Target, a DUF317 domain-containing protein from Catenulispora (possibly a single domain of it): MNPTPTAPPETGGLTESLTARGWIHTKPMSLDPQWRSVRESLEDPDGRLHLDAAVYPDGHLVAHLSAEATRSAAGGLITPGWMADLSEWPREAILAAITAATAEPEPDLPDTLKQAGWEQLADIRQAGRLLERSWTSPDGSASLTWAPADDHDLGGWGVIREIDGERLEANASQHTPPAILTALALTAANTTE

Starting binder, a 120-residue nanobody: QVKLQQSGGGLVQPGGSLRLSCAASESIYPNQAIGWYRQAPGNQRELVATIVSRRLSLYADSVKGRFTISRDNAKNTVYLQMNNLEPGDTAVYYCNLNDNYFDDDAEQYWGQGTQVTVSS

Folding the sequences together gives this model.
């Protein structure tokens, strides 16, 4: 696959924005010899957030945002770790999600969505057990779902959004801060030019 | 240690279709890549198709437009739909899991292989 005539994809566009914010590479940039993707791994200045990214020659972006669990001095869990798969999302939406991951106080997800006109749908249940909770945007072009883990499925969050005729999907583990999901769902984003 | 159980394959006429399956014994995580390689007699094993990050499908040029890789998360299973098969597609097909596609030293896991034969 060749890059488009306008320009090859910028491997440092997203990661350049992050290094400008003080993020650092945790290992040298590498080139995958088989797929020719440029791979980068970064962490935020506090060492809590991590980004793994790969940019393919045809412009595809793989991006995983994660955080390690945090513990008190006595070893008790304060916050669980989490991971969000933001692959293929526009740079500005990924940056908005990263900003949301550091924001305090954490916004309330149902209130935020309701204020944006989203509707919470009826829960899907089987034998009283919650299988899925979801919200849909006012025009039906986007949805956000949450599912508990079970024996076969890790559960977690899903965001689906149509932007300029392109379907975007993000998946995130159960303990992902809800602000990340609302940022993905609500951020004004342009398709790649 | 993850185990990959393959199924499908067999003999088909040119222009025909087959579907291969590969079930993983554990959930496939987003930093893992899963897909297929193939090896014809006397040749090196070559990449056919892979899924990266659960939704990005990558294909060898020789199979683009004819093969489709897909995944069923509930069953931890990946599929290779092979259409418009040609005699040059004859090979043993191996399911492969790369444990971390961000890491050049990641472990590789392989299925046992299944024969695909395309003959008139």
């Amino acid at each position: 696959m060749n890059p488009t005539p306008t320009a090859p994809p910028e491997t440092g566009g997203l990661t350049e924005s992050l290094t400008a914010r003080g993020w650092i590479h945790t290992k040298p940039m590498s080139l995958d010899p088989q797929w020719r993707s440029v791979r980068e791994s970064l962490e935020d200045p506090d060492g809590r957030l991590h980004l793994d990214a790969a940019v393919y020659p045809d412009g595809h972006l793989v991006a995983h945002l994660s955080a390690e669990a945090t513990r008190s001095a006595a070893g008790g869990l304060i916050t669980p770790g989490w991971m969000a798969d933001l692959s293929e999302w526009p740079r500005e939406a990924i940056l908005a999600a990263i900003t949301a991951a550091t924001a305090e106080p954490e916004p309330d997800l149902p209130d935020t969505l309701k204020q944006a006109g989203w509707e919470q749908l009826a829960d899907i249940r089987q034998a009283g057990r919650l299988l899925e909770r979801s919200w849909t945007s006012p025009d039906g072009s986007a949805s956000l779902t949450w599912a508990p883990a079970d024996d076969h499925d890790l559960g977690g969050w899903g965001v689906i959004r149509e932007i300029d005729g392109e379907r975007l999907e993000a998946n995130a583990s159960q303990h992902t801060p809800p602000a990340i999901l609302t940022a993905l769902a609500l951020t004004a984003a342009n398709t790649t030019e | 240690q993850v185990k990959l159980q393959q199924s499908g394959g067999g003999l088909v006429q040119p222009g025909g279709s087959l579907r291969l399956s590969c079930a993983a014994s554990e959930s496939i995580y987003p930093n893992q890549a899963i897909g297929w390689y193939r090896q014809a007699p006397g040749n090196q094993r070559e990449l056919v198709a892979t899924i990266v990050s659960r939704r990005l499908s990558l294909y060898a040029d020789s199979v683009k437009g004819r093969f489709t890789i897909s995944r069923d998360n509930a069953k931890n299973t990946v599929y290779l739909q092979m259409n418009n098969l040609e005699p040059g597609d004859t090979a043993v097909y191996y399911c492969n899991l790369n444990d971390n596609y961000f890491d050049d030293d990641a472990e590789q896991y392989w299925g046992q292989g299944t024969q695909v034969t395309v003959s008139s």

The site lay mainly on the target's strands and adjoining loops, where Trp35, Tyr56 and Val62 offered hydrophobic surface among polar residues such as Arg39, His64 and Asp85. The nanobody engaged it chiefly through CDR2, CDR3 and framework residues Tyr37 and Leu47. Numbering is sequential along each chain and follows no antibody scheme. All structures, and every gain, loss or lack of change described here, were computed rather than measured. Each step was compared with the reference, the best design up to that point.

Step 1 put proline in place of Leu58, a CDR2 residue that lay against the target's Trp35 and Tyr56. The calculation disfavored it. No reliable binding pose emerged, perhaps because proline restricted the backbone unsuitably in this sequence.

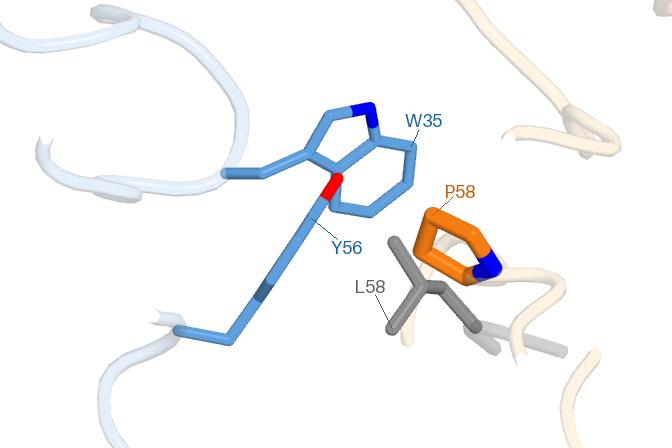
Proline in place of binder Leu58 near target Trp35 and Tyr56, with the old side chain gray, the new one orange and target residues blue. Only one of the repeated predictions is pictured each time, with dashes for its possible hydrogen bonds; the text counts only contacts that most of the models share.

Step 2 tried isoleucine in place of CDR2 Ser53, which touched the target's Val62 and hydrogen-bonded to its His64, Asp85 and Ser87. This was predicted to be severely damaging. The binder could not be placed with confidence; a bulky side chain without a hydroxyl probably suited this polar spot poorly.

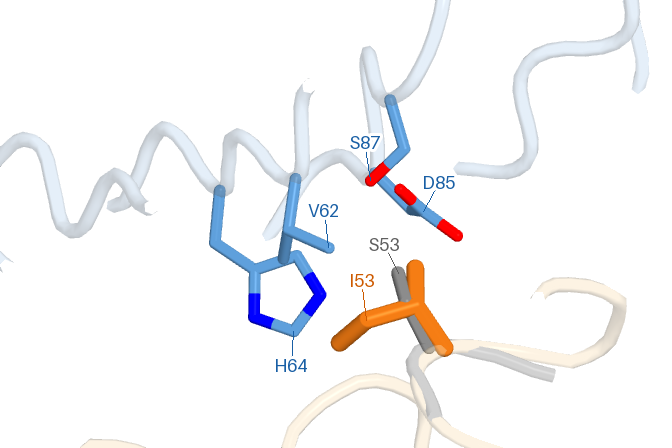
Isoleucine in place of binder Ser53, with target Val62, His64, Asp85 and Ser87.

Step 3 placed isoleucine instead of Leu58, the neighbor of the target's Trp35 and Tyr56. The mutation was expected to hurt greatly. The pose was again uncertain, suggesting that shape mattered here beyond hydrophobicity.

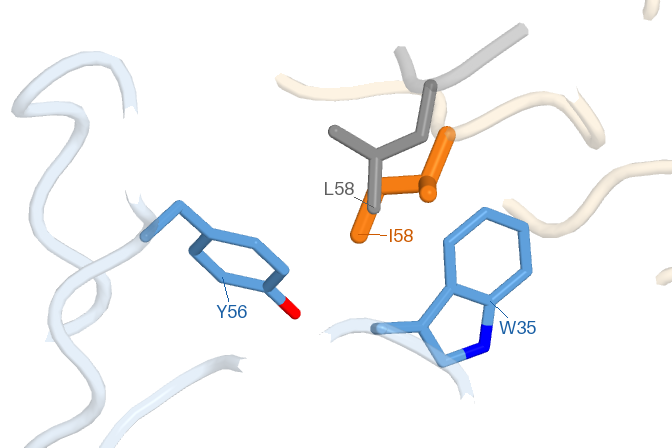
Isoleucine in place of binder Leu58, with target Trp35 and Tyr56.

Step 4 combined tyrosine in place of CDR2 Leu56, which rested on the target's Tyr56 and His60, with proline in place of Leu58, beside the target's Trp35 and Tyr56. The pair was favored by the calculation and became the reference. Both positions kept their partners, and the new tyrosine also reached the target's Val62 and hydrogen-bonded to its Asp58. Binder Arg54 met target Asn171, while binder Arg55 exchanged its salt bridge with target Asp85 for a hydrogen bond to the backbone of target Arg167. Since proline alone had been disfavored, the tyrosine's ring and hydroxyl probably made the difference.

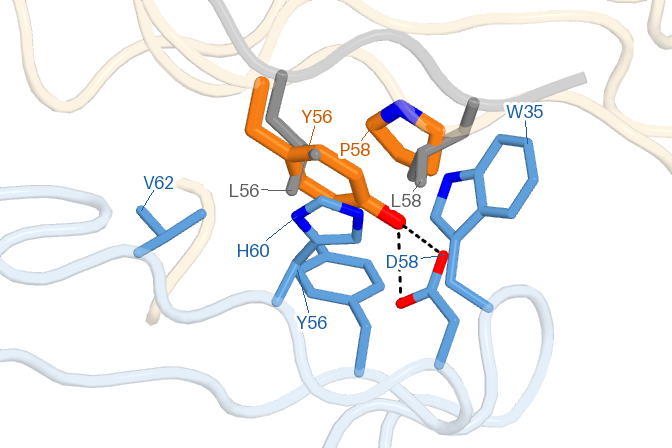
Tyrosine and proline in place of binder Leu56 and Leu58, with target Trp35, Tyr56, Asp58, His60 and Val62.

Step 5 introduced glycine in place of Ser53, then hydrogen-bonded to the target's Asp85 and Ser87, and alanine in place of binder Tyr56, which contacted the target's Tyr56, Asp58, His60 and Val62. The calculation strongly disfavored the pair. Glycine only grazed the target, alanine held no lasting contact, and the binder's Arg54 and Arg55 rearranged their contacts. Either truncation could have been responsible.

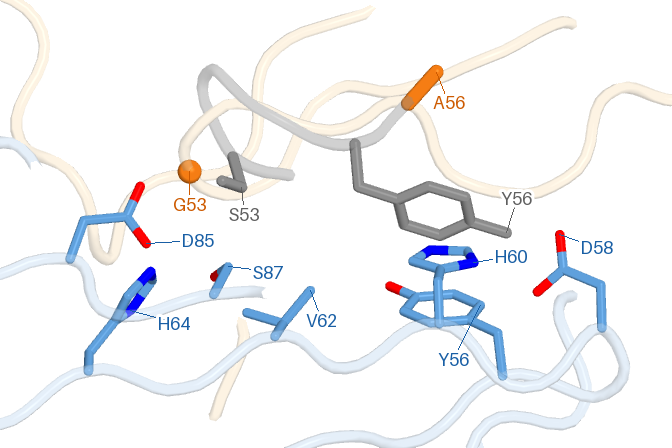
Glycine and alanine in place of binder Ser53 and Tyr56, with target Tyr56, Asp58, His60, Val62, His64, Asp85 and Ser87.

Step 6 put methionine in place of CDR3 Tyr101, which lay against the target's Arg39 and Tyr56 and hydrogen-bonded to its Ser37, Arg39 and Tyr56. This was predicted to be advantageous and was carried forward. Methionine merely brushed the target's Arg39, Val62 and His64, while binder Tyr56 shifted its packing from target Val62 to Asp58. The contacts did not explain the gain, although a flexible side chain may have let neighboring residues settle better.

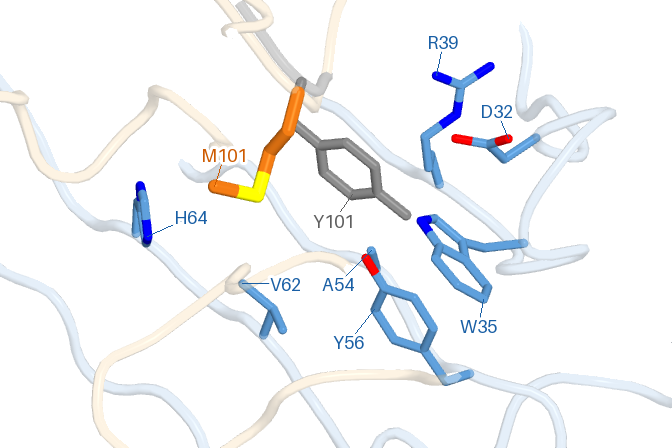
Methionine in place of binder Tyr101, with target Asp32, Trp35, Arg39, Ala54, Tyr56, Val62 and His64.

Step 7 paired phenylalanine in place of CDR1 Asn31, in slight contact with the target's His64 and Met83, with asparagine in place of CDR2 Tyr59, which skimmed the target's Trp35. Together they were expected to hurt. Phenylalanine found no stable partner and asparagine remained marginal. Binder Ser27, Arg54 and Pro58 lost contact with target Leu154, Asn171 and Tyr56, respectively, suggesting an indirect effect of either mutation.

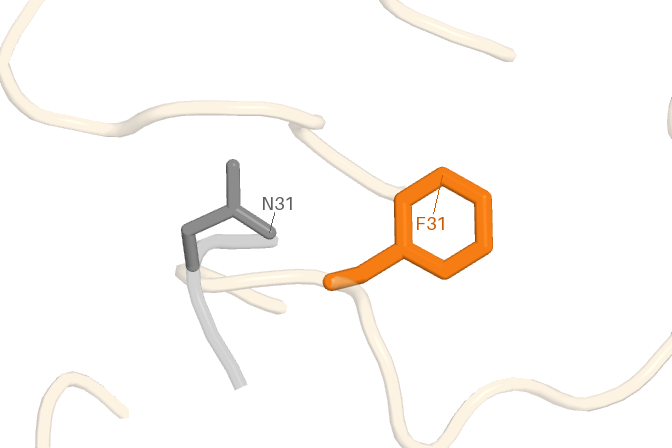
Phenylalanine in place of binder Asn31, with the old binder superposed on the new pose and no target residue near enough to draw.

Step 8 tested isoleucine in place of CDR2 Val52, which sat against the target's Tyr56 and Val62. It was predicted to be tolerated, with essentially no change, and the reference stood. Isoleucine kept the same partners, though binder Ser27 and Pro58 lost contact with target Leu154 and Tyr56, respectively. The extra carbon apparently fitted without adding anything useful.

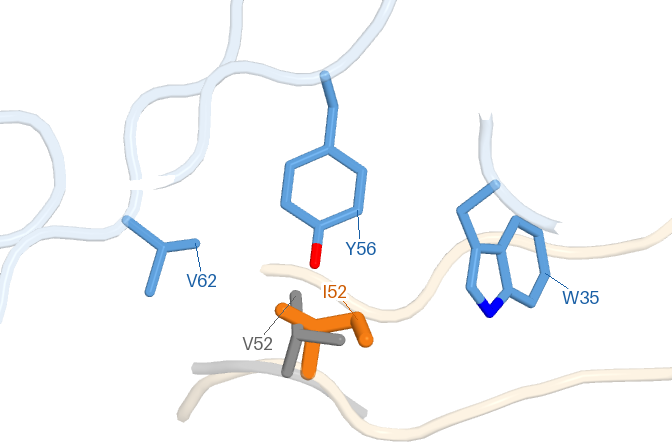
Isoleucine in place of binder Val52, with target Trp35, Tyr56 and Val62.

Step 9 brought serine in place of CDR2 Thr50, which touched and hydrogen-bonded to the target's Trp35, and methionine in place of binder Tyr56, the partner of the target's Tyr56, Asp58 and His60. The combination was predicted to be highly damaging. Serine scarcely reached Trp35; methionine lay against the target's Tyr56, His60 and Val62 but lacked the hydrogen bond to Asp58. Both losses may have contributed.

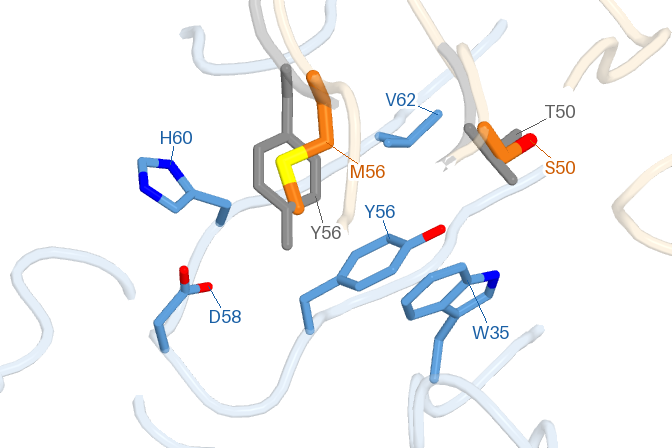
Serine and methionine in place of binder Thr50 and Tyr56, with target Trp35, Tyr56, Asp58, His60 and Val62.

Step 10 used arginine in place of CDR1 Ser27, next to the target's Leu154, and asparagine in place of binder Tyr56, which bridged the target's Tyr56, Asp58 and His60. These mutations were heavily disfavored by the calculation. No dependable pose was found. Asparagine may have been too short to replace the ring, but the arginine's share was unknown.

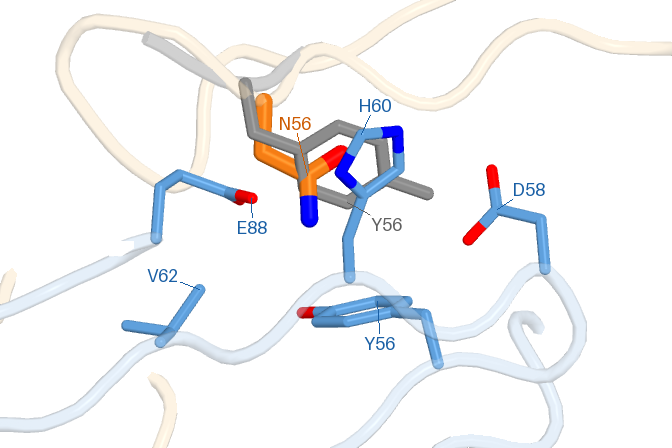
Asparagine in place of binder Tyr56, with target Tyr56, Asp58, His60, Val62 and Glu88.

Step 11 set arginine in place of binder Tyr56, on that same patch, and glutamate in place of CDR3 Phe102. The phenylalanine lay against the target's Asp52, Ala53, Val62 and His64, with a backbone hydrogen bond to its Lys27. The pair was expected to hurt badly. The pose was unresolved, plausibly because charged groups replaced packed rings, with glutamate potentially repelled by target Asp52.

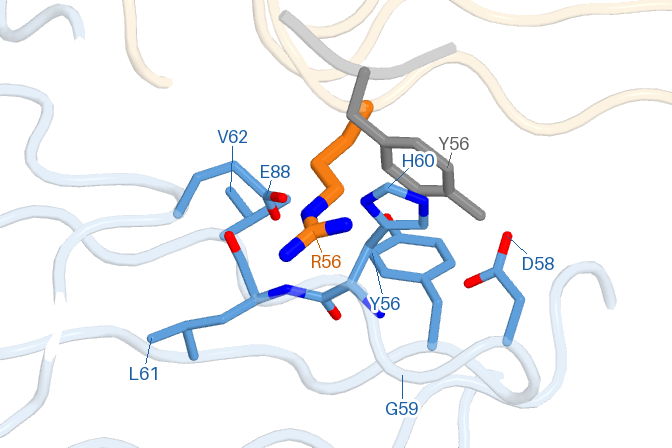
Arginine in place of binder Tyr56, superposed on the earlier pose, with target Tyr56, Asp58, Gly59, His60, Leu61, Val62 and Glu88.

Step 12 examined arginine alone in place of Phe102, whose ring covered the target's Asp52, Ala53, Val62 and His64. The calculation disfavored this by a wide margin and gave no trustworthy pose. Despite the nearby aspartate, this surface seemed to need a hydrophobic ring more than a complementary charge.

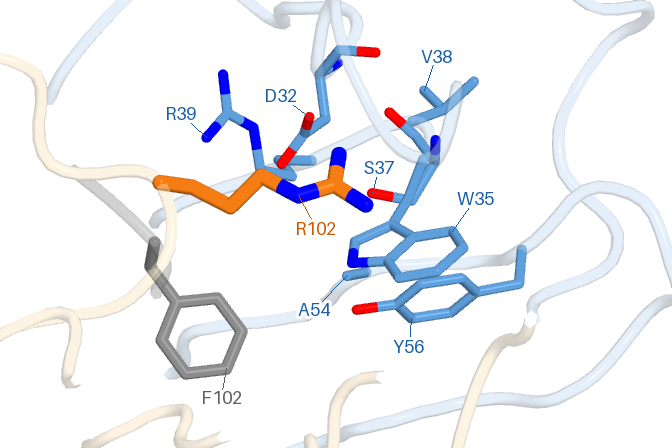
Arginine in place of binder Phe102, superposed on the earlier pose, with target Asp32, Trp35, Ser37, Val38, Arg39, Ala54 and Tyr56.

Step 13 put asparagine in place of Thr50, a packing and hydrogen-bonding partner of the target's Trp35. It was expected to help, and the variant became the reference. Asparagine still rested on Trp35, but the hydrogen bond to that residue now came from the binder's framework Tyr37; binder Ser27 left target Leu154. The tryptophan may have been better seated in this arrangement.

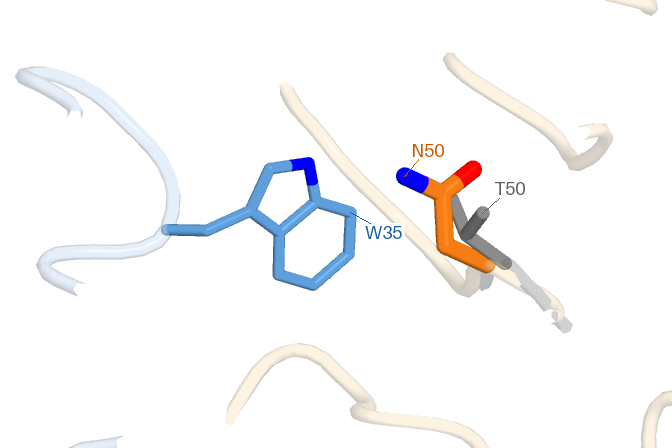
Asparagine in place of binder Thr50, with target Trp35.

Step 14 restored leucine in place of Pro58, which contacted the target's Trp35 and Tyr56. The reversion was predicted to be very damaging. Leucine touched the same residues, but the bond from binder Tyr37 to target Trp35 disappeared. Proline's value thus appeared to depend on its surroundings, since it had been disfavored in the starting sequence.

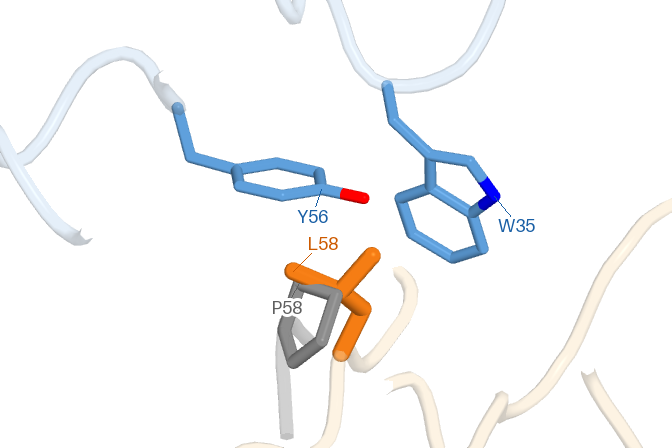
Leucine in place of binder Pro58, with target Trp35 and Tyr56.

Step 15 tried leucine in place of Tyr59, at the fringe of the target's Trp35. The calculation disfavored it. Leucine was equally peripheral, and binder Tyr37 again lost its bond to Trp35. The tyrosine may have supported the interface indirectly, consistent with step 7.

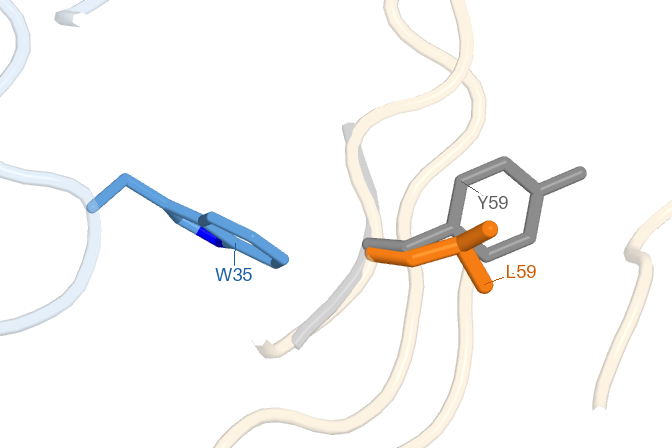
Leucine in place of binder Tyr59, with target Trp35.

The best design came from step 13 and carried Asn50, Tyr56, Pro58 and Met101. It was strongly favored over the start, although its predicted interface was only moderately confident.

Its sequence was: QVKLQQSGGGLVQPGGSLRLSCAASESIYPNQAIGWYRQAPGNQRELVANIVSRRYSPYADSVKGRFTISRDNAKNTVYLQMNNLEPGDTAVYYCNLNDNMFDDDAEQYWGQGTQVTVSS

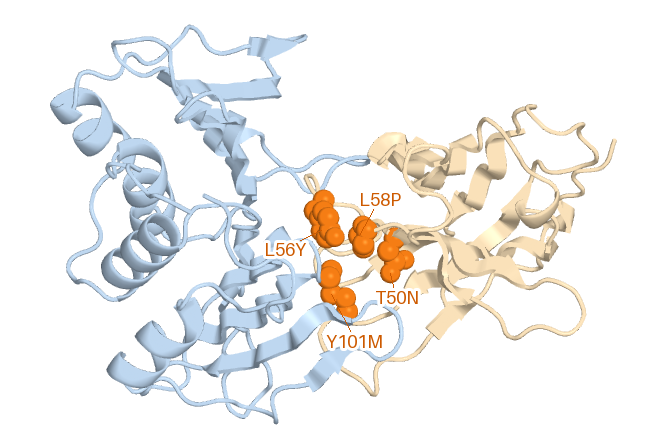
The final complex, with the target pale blue, the binder pale orange and side chains differing from the start shown as orange spheres.

Overall, the predictions favored enclosing the target's Trp35 with binder Tyr37, Leu47, Asn50 and Pro58, the proline paying off only in designs with tyrosine at binder position 56. That tyrosine supplied a ring against the target's Tyr56 and His60 and a hydroxyl for its Asp58; every replacement was disfavored, though each came with another mutation. The surface around target Val62 suited valine or isoleucine at binder position 52 and phenylalanine at 102, while methionine was preferred to tyrosine at 101. Binder Arg55, against target Arg167 and Glu169, and binder Asp104, paired with target Arg39, provided polar contacts that were never varied. The predictions argued against charge at binder position 102, isoleucine at 53 or 58, and replacing Tyr59, however slight its direct contact.